Mutating a Helical Minibinder Against a TipAS Domain Protein

The starting design was an 89-residue minibinder that laid two helices against a largely helical target, a TipAS antibiotic-recognition domain-containing protein from Enterobacteriaceae.

Target sequence: MHAAEPQMVEQTGVTPAIIAYITEAFAESKLAIWARYLDEEEMAFTRQHYFDRLQEWPALVAKLHQACREGVAPDSASGQALARAWLELFQSYAGTRPQTLQKFRRAMEQEPHLMKGTG

Starting design: SRERAREEIRKVRRALRKTVKYLSRLLEKQLKREEEERRRRRRRRRRRDEDEEDAEEAADLLRIALAELLSLMEDVEEALALRRALSAD

In silico complex, binder last:
Amino acid sequence: MHAAEPQMVEQTGVTPAIIAYITEAFAESKLAIWARYLDEEEMAFTRQHYFDRLQEWPALVAKLHQACREGVAPDSASGQALARAWLELFQSYAGTRPQTLQKFRRAMEQEPHLMKGTG
Amino acid sequence: SRERAREEIRKVRRALRKTVKYLSRLLEKQLKREEEERRRRRRRRRRRDEDEEDAEEAADLLRIALAELLSLMEDVEEALALRRALSAD
């Protein structure tokens, strides 16, 4: 049992339930942004596989946050297992083709301004 | 109930700031380790252009894989902005 201070019990805040709520609420907005950069075939692949494994992201984010709080060394075996799990899940919807990954990179670089401008 | 949900989302925002930096370090180490492992397995010296291409791909993968968590941060900010607008009106 952890001997964390009372305010630390809720500071994780990063529970699977909260992450699932946010992820589901904005999934279509994210896909709509990617549609501006991916071709039709790439978009169909990404849309299918993003939703197929969407349920796995909340638990993975929570594990990542917990490892961060526990000070798990990035170069440790367990830290690197987390990194591999993250990359594998990301690549499951983004694929591994350099051409496609560059489109995701461009979307990331250019669209944060557009999203902030709407808020 | 809506006010409690908003408080929980703010906690997620605060926690994710630290988690983004941590994830960046995790991915950097993993991708560098994979690059070193590939170099050690080869029996012949790699050409300079091949090493440069591998490094560029790894950097792209790092940035894009990190983008998933950064995108979650933007979703959190948008959720908070929407709740503030609804409360004000």

The binder's first helix ran from target I18, past L64 and H65, to P74 and A83. Its second helix crossed target F90 and W86 and reached F26, with charged side chains meeting target R105 and K30. All structures and binding effects here are computed estimates, still in need of experimental confirmation. Each variant was built on, and compared with, the best design so far, called the template. Mutations always refer to binder residues.

1. The V12→F + L23→D variant was dropped, with far worse predicted binding. V12 had rested against target I18, and L23 against target L64 and W86, but the variant could not be placed reliably. A charge in that nonpolar patch was a plausible cause, although the bulkier phenylalanine may also have contributed.

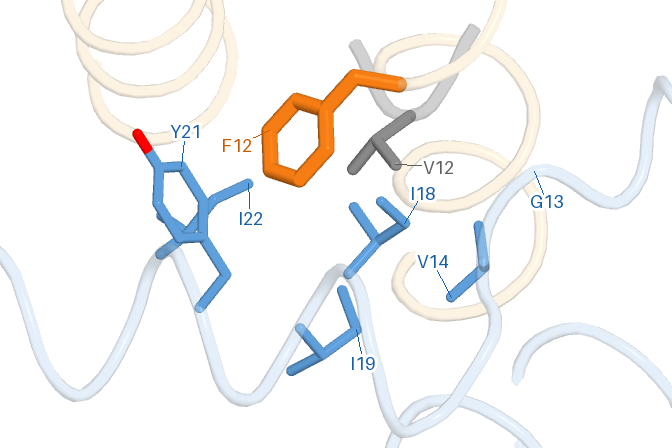
V12→F laid onto the earlier design's pose near target V14, I18 and I22, with the old side chain gray, the new one orange and target residues blue. The close-ups each come from a single predicted structure, whose polar contacts are dashed; the text goes by what most predictions agree on, which may be fewer bonds.

2. The L23→A + I64→V variant underperformed the template in predicted binding. A23 kept target W86 but lost L64, while V64 kept target F90 and F104 but lost L101 and R105. The binder also moved on the target. Reduced nonpolar contact may have been responsible, but the two mutations could not be judged separately.

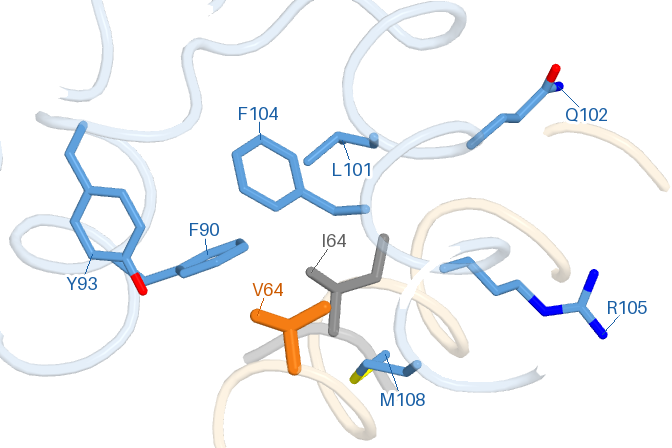
I64→V with target F90, L101, F104 and R105.

3. With I64→F + A67→Y, predicted affinity stayed about the same. F64 retained target F90 and F104, exchanging L101 and R105 for W34 and A94. Y67 touched target M108, just as alanine had. The rings appeared to fit without a net benefit, and the template was unchanged.

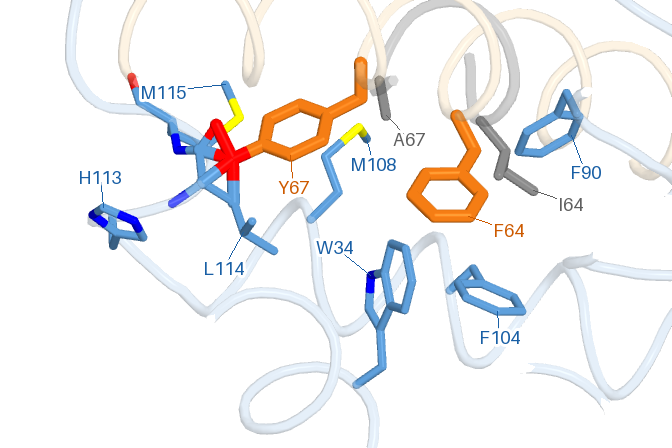
I64→F + A67→Y with target W34, F90, F104 and M108.

4. R63→F + E77→D against the template gave the predicted advantage to the variant, which became the new template. R63 had placed a positive charge near target R105, whereas F63 lay against target R105 and E109. Position 77 had no lasting contact in either form. Relief of charge repulsion was therefore the likelier explanation, though R63→F was not tested alone.

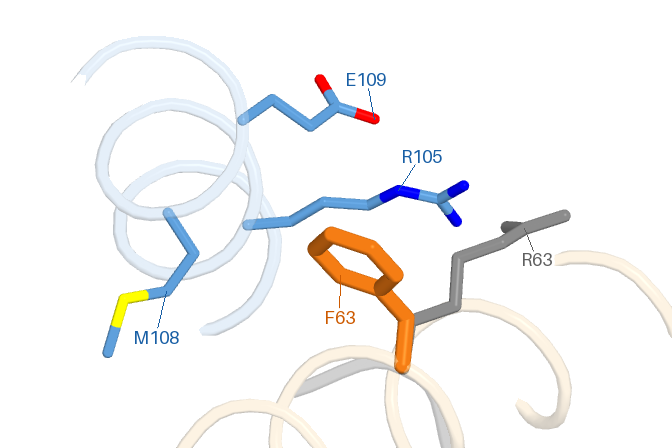
R63→F with target R105, M108 and E109.

5. L26→G + E68→L made the binder less sticky toward the target in the model, and was discarded. G26 formed a backbone hydrogen bond to target Q80 but gave up leucine's contacts with target P74 and G79. L68 met target F90 and M108, abandoning W57, W86 and the hydrogen bond to Y93. Either loss could have mattered, and glycine also tends to destabilize helices.

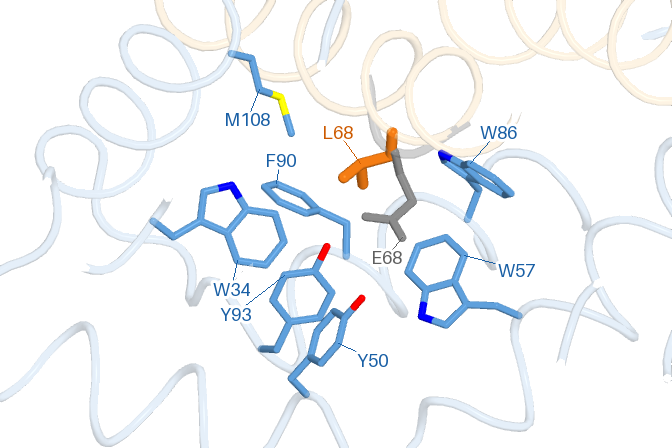
E68→L with target W57, W86, F90, Y93 and M108.

6. The D60→Y variant was rejected, as it was predicted to bind far worse. Tyrosine still touched target R105 but could not replace aspartate's salt bridge to it. Binder Q30 also lost target Q80, and binder L61 lost target F90. This single mutation suggested that the charge pair helped seat the wider interface.

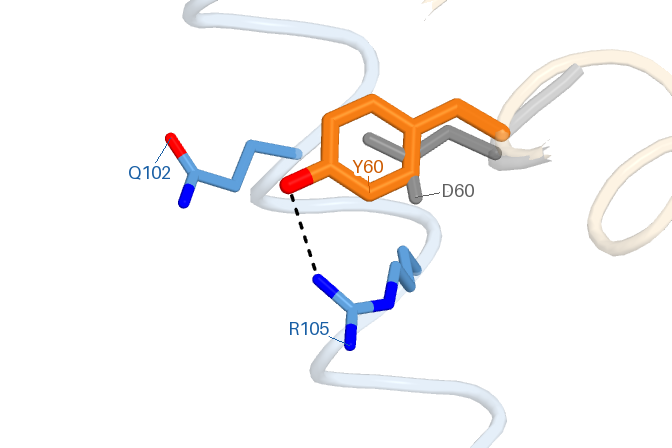
D60→Y with target Q102 and R105.

7. The Q30→Y + L72→Q variant fell short of the template in computed binding and was set aside. Y30 added target L87 to its contacts but lost the backbone hydrogen bond to target Q80. Q72 hydrogen-bonded to target T23, leaving the nonpolar patch of I19, I22 and V61 that leucine had covered. The new contacts apparently did not repay those lost.

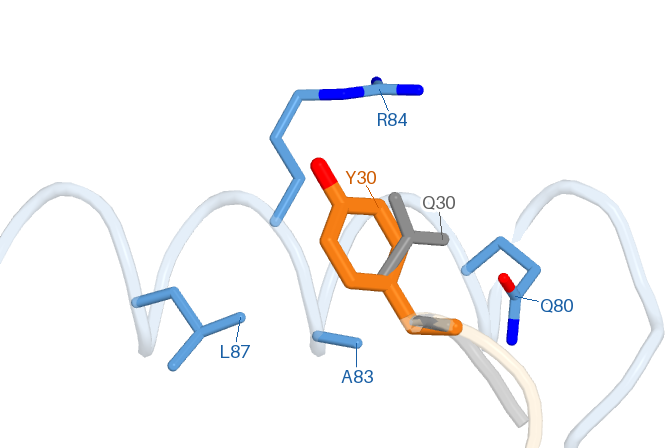
Q30→Y with target Q80, A83, R84 and L87.

8. With L16→Y + L69→F, predicted affinity decreased, so the template stood. Y16 moved from target V14 to H65, and F69 reached target V61 and L64 as well as W86. However, the binder settled differently, and its Q30 lost hold of target Q80. The larger rings may have gained local contact at the expense of the overall fit.

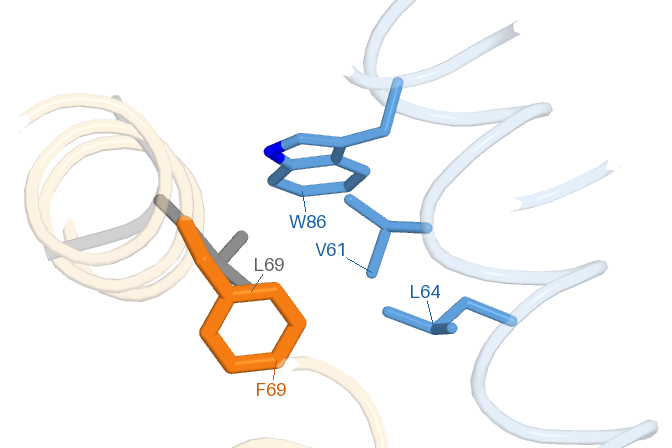
L69→F with target V61, L64 and W86.

9. L61→P against the template left the predicted advantage with the template. Leucine had nestled against target L87, F90 and Q91, whereas proline made no persistent contact. Nearby, binder I64 lost target F104 and binder A65 lost target F90. Proline lacks the amide hydrogen needed for helical hydrogen bonding, so it may have distorted the helix as well.

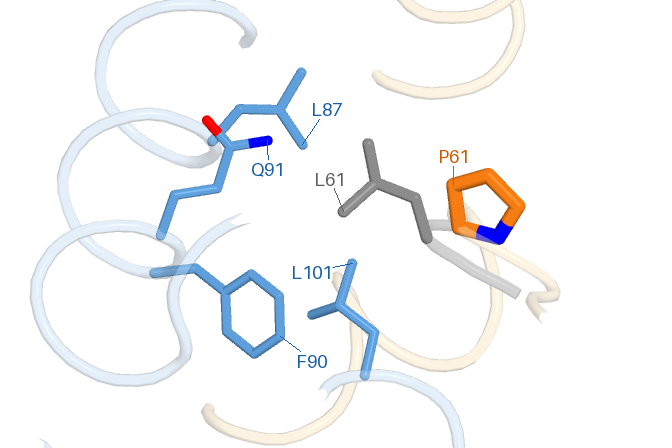
L61→P with target L87, F90, Q91 and L101.

10. R25→L made the binder stickier in the model and was carried into the template. Both side chains touched target P74, so no new contact explained the gain. A compact nonpolar side chain may simply have suited the proline ring better than a long, charged one.

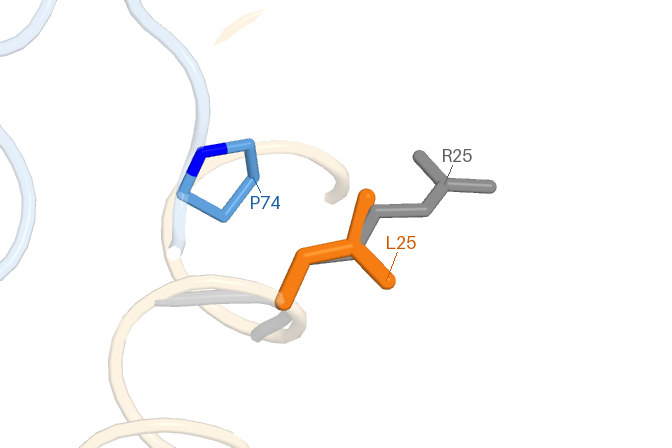
R25→L with target P74.

11. The L27→D variant was dropped, with much poorer predicted binding. Leucine had lain against target W86 and L87, and with aspartate no dependable binding arrangement emerged. A carboxylate is costly to strip of water, and these nonpolar neighbors probably offered little in return.

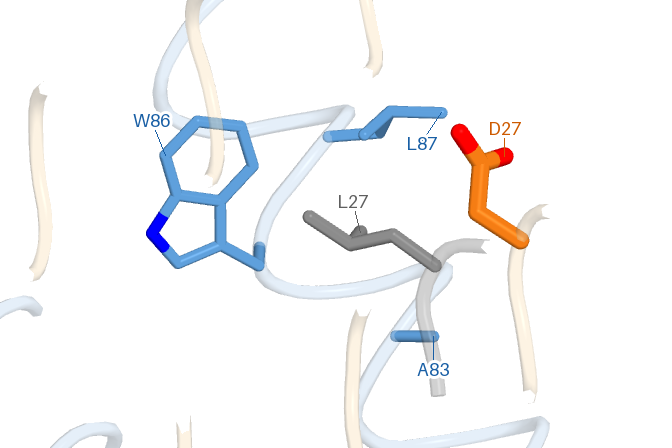
L27→D with target A83, W86 and L87.

12. The E68→Q variant roughly matched the template in predicted binding and was not adopted. Glutamine preserved the contacts with target W57, W86 and Y93, including the hydrogen bond to Y93. The negative charge at this position therefore seemed dispensable.

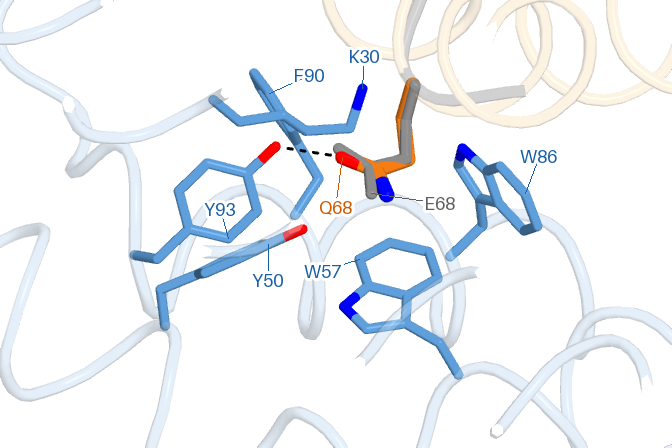
E68→Q with target W57, W86 and Y93.

13. With E8→R + L25→Q, expected affinity fell, and the template was retained. E8 had only grazed target T15, and R8 found no regular partner. Q25 still touched target P74, while binder A15 lost target H65 and binder L72 lost target I22. The result agreed with a nonpolar preference at position 25, although an effect of R8 could not be excluded.

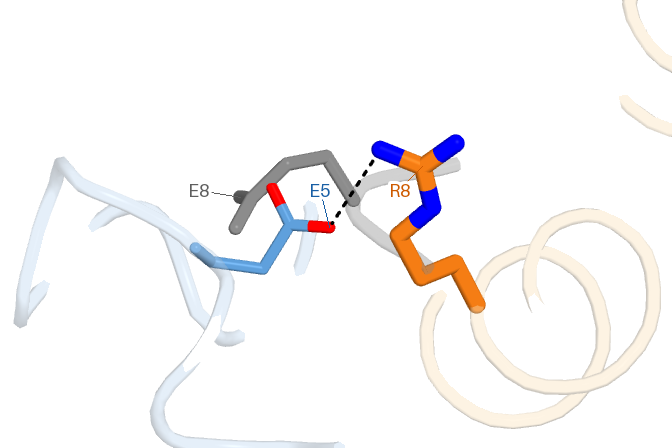
E8→R near target E5, with the old binder laid onto the new pose.

14. I64→A + E68→Y against the template gave the predicted edge to the variant, and both mutations were kept. A64 retained target F90 and R105 but released F104 and M108. Y68 preserved target W57, W86 and Y93, added K30 and Y50, and hydrogen-bonded to Y50 in place of Y93. Binder D60 also gained a hydrogen bond to target Q102, and binder L61 reached target L101. Tyrosine plausibly suited this aromatic pocket, and alanine may have made room for it, but neither was tested alone.

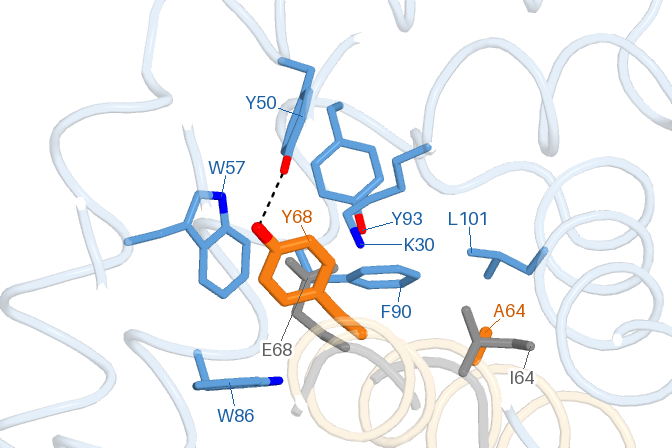
I64→A + E68→Y with target K30, Y50, W57, W86, F90 and Y93.

15. T19→A + Q30→Y made the binder far less sticky in the model and was discarded. T19 had touched target L64 and hydrogen-bonded to H65, while Q30 had lain along target Q80, A83 and R84. The variant had no trustworthy placement, perhaps because two separate holds on the first helix were disturbed together. Both variants containing Y30 had fared worse, but each carried a second mutation.

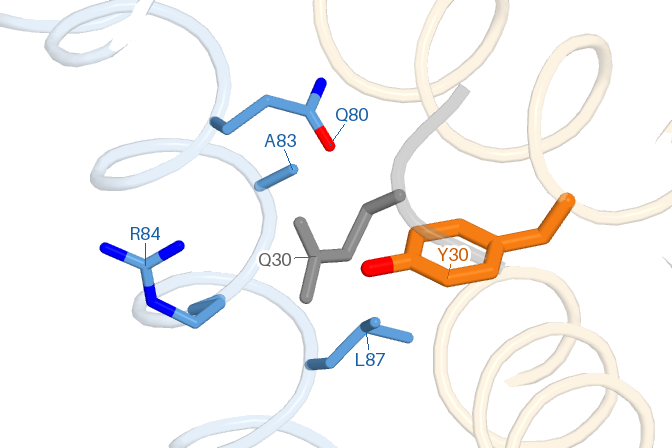
Q30→Y laid onto the earlier design's pose, with target Q80, A83, R84 and L87.

16. The L27→I + R83→F variant brought no clear predicted gain or loss, and the template stayed. I27 only brushed target A83, W86 and L87, and F83 lost arginine's faint contact with target Y21. Set beside the aspartate result, this suggested that nonpolar character mattered more than exact shape at position 27.

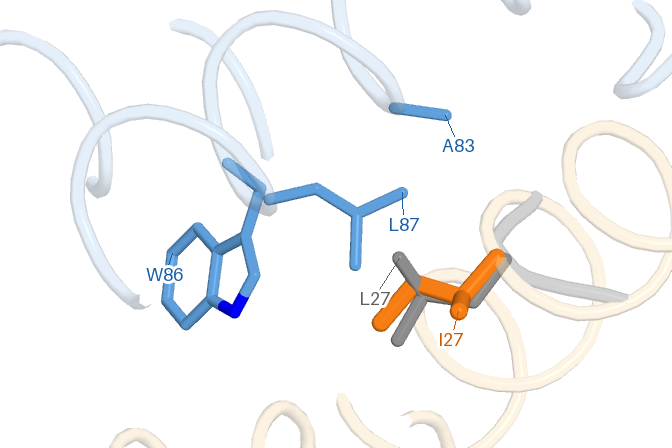
L27→I with target A83, W86 and L87.

17. The A15→V + A81→R variant ran level with the template in predicted binding and was not kept. Valine touched target V14 and H65, as alanine had, and position 81 stayed clear of the target. Binder T19 lost its hydrogen bond to target H65 without an evident net penalty, so that bond did not appear essential.

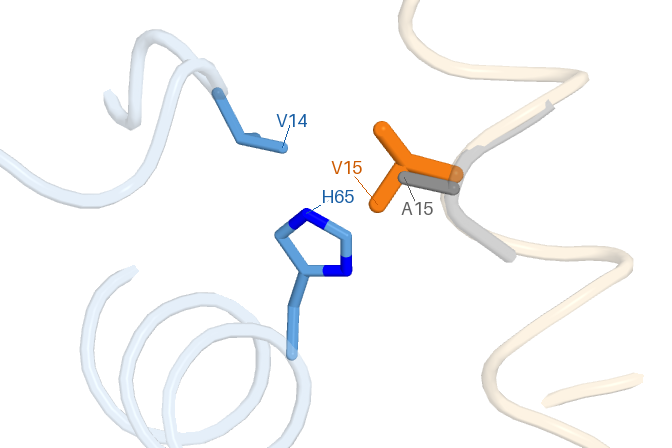
A15→V with target V14 and H65.

The best design was variant 14, carrying R25→L + R63→F + I64→A + E68→Y + E77→D. It was predicted to bind far better than the starting design, and its interface was modelled with confidence.

Final design: SRERAREEIRKVRRALRKTVKYLSLLLEKQLKREEEERRRRRRRRRRRDEDEEDAEEAADLLFAALAYLLSLMEDVDEALALRRALSAD

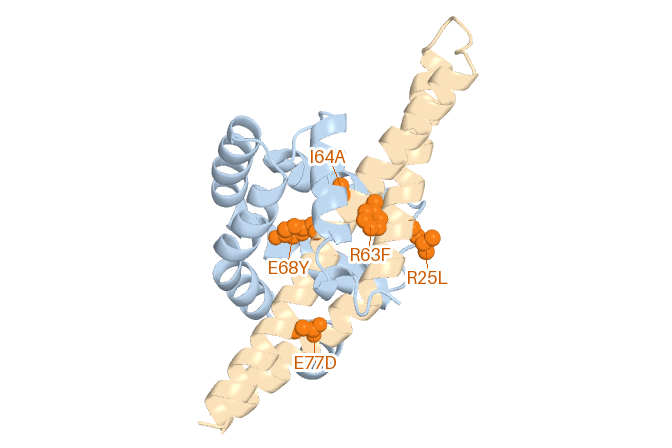
The whole final complex, with the target pale blue, the binder pale orange and side chains that differ from the start as orange spheres.

For this target, the predictions favored a nonpolar core with a few well-placed polar groups. The clearest evidence supported an acidic side chain at binder position 60 facing target R105, leucine at 61 against target L87 and F90, a nonpolar side chain at 27 beside target W86, and leucine at 25 against target P74. Paired mutations further supported tyrosine at binder position 68 in the target's aromatic pocket, alanine at 64, and phenylalanine at 63. They also argued, less directly, for keeping binder T19, L23, L26, Q30, L69 and L72. The predictions disfavored charges against the target's nonpolar patches, a positive charge beside target R105, proline or possibly glycine within the contacting helices, and added bulk that displaced the binder.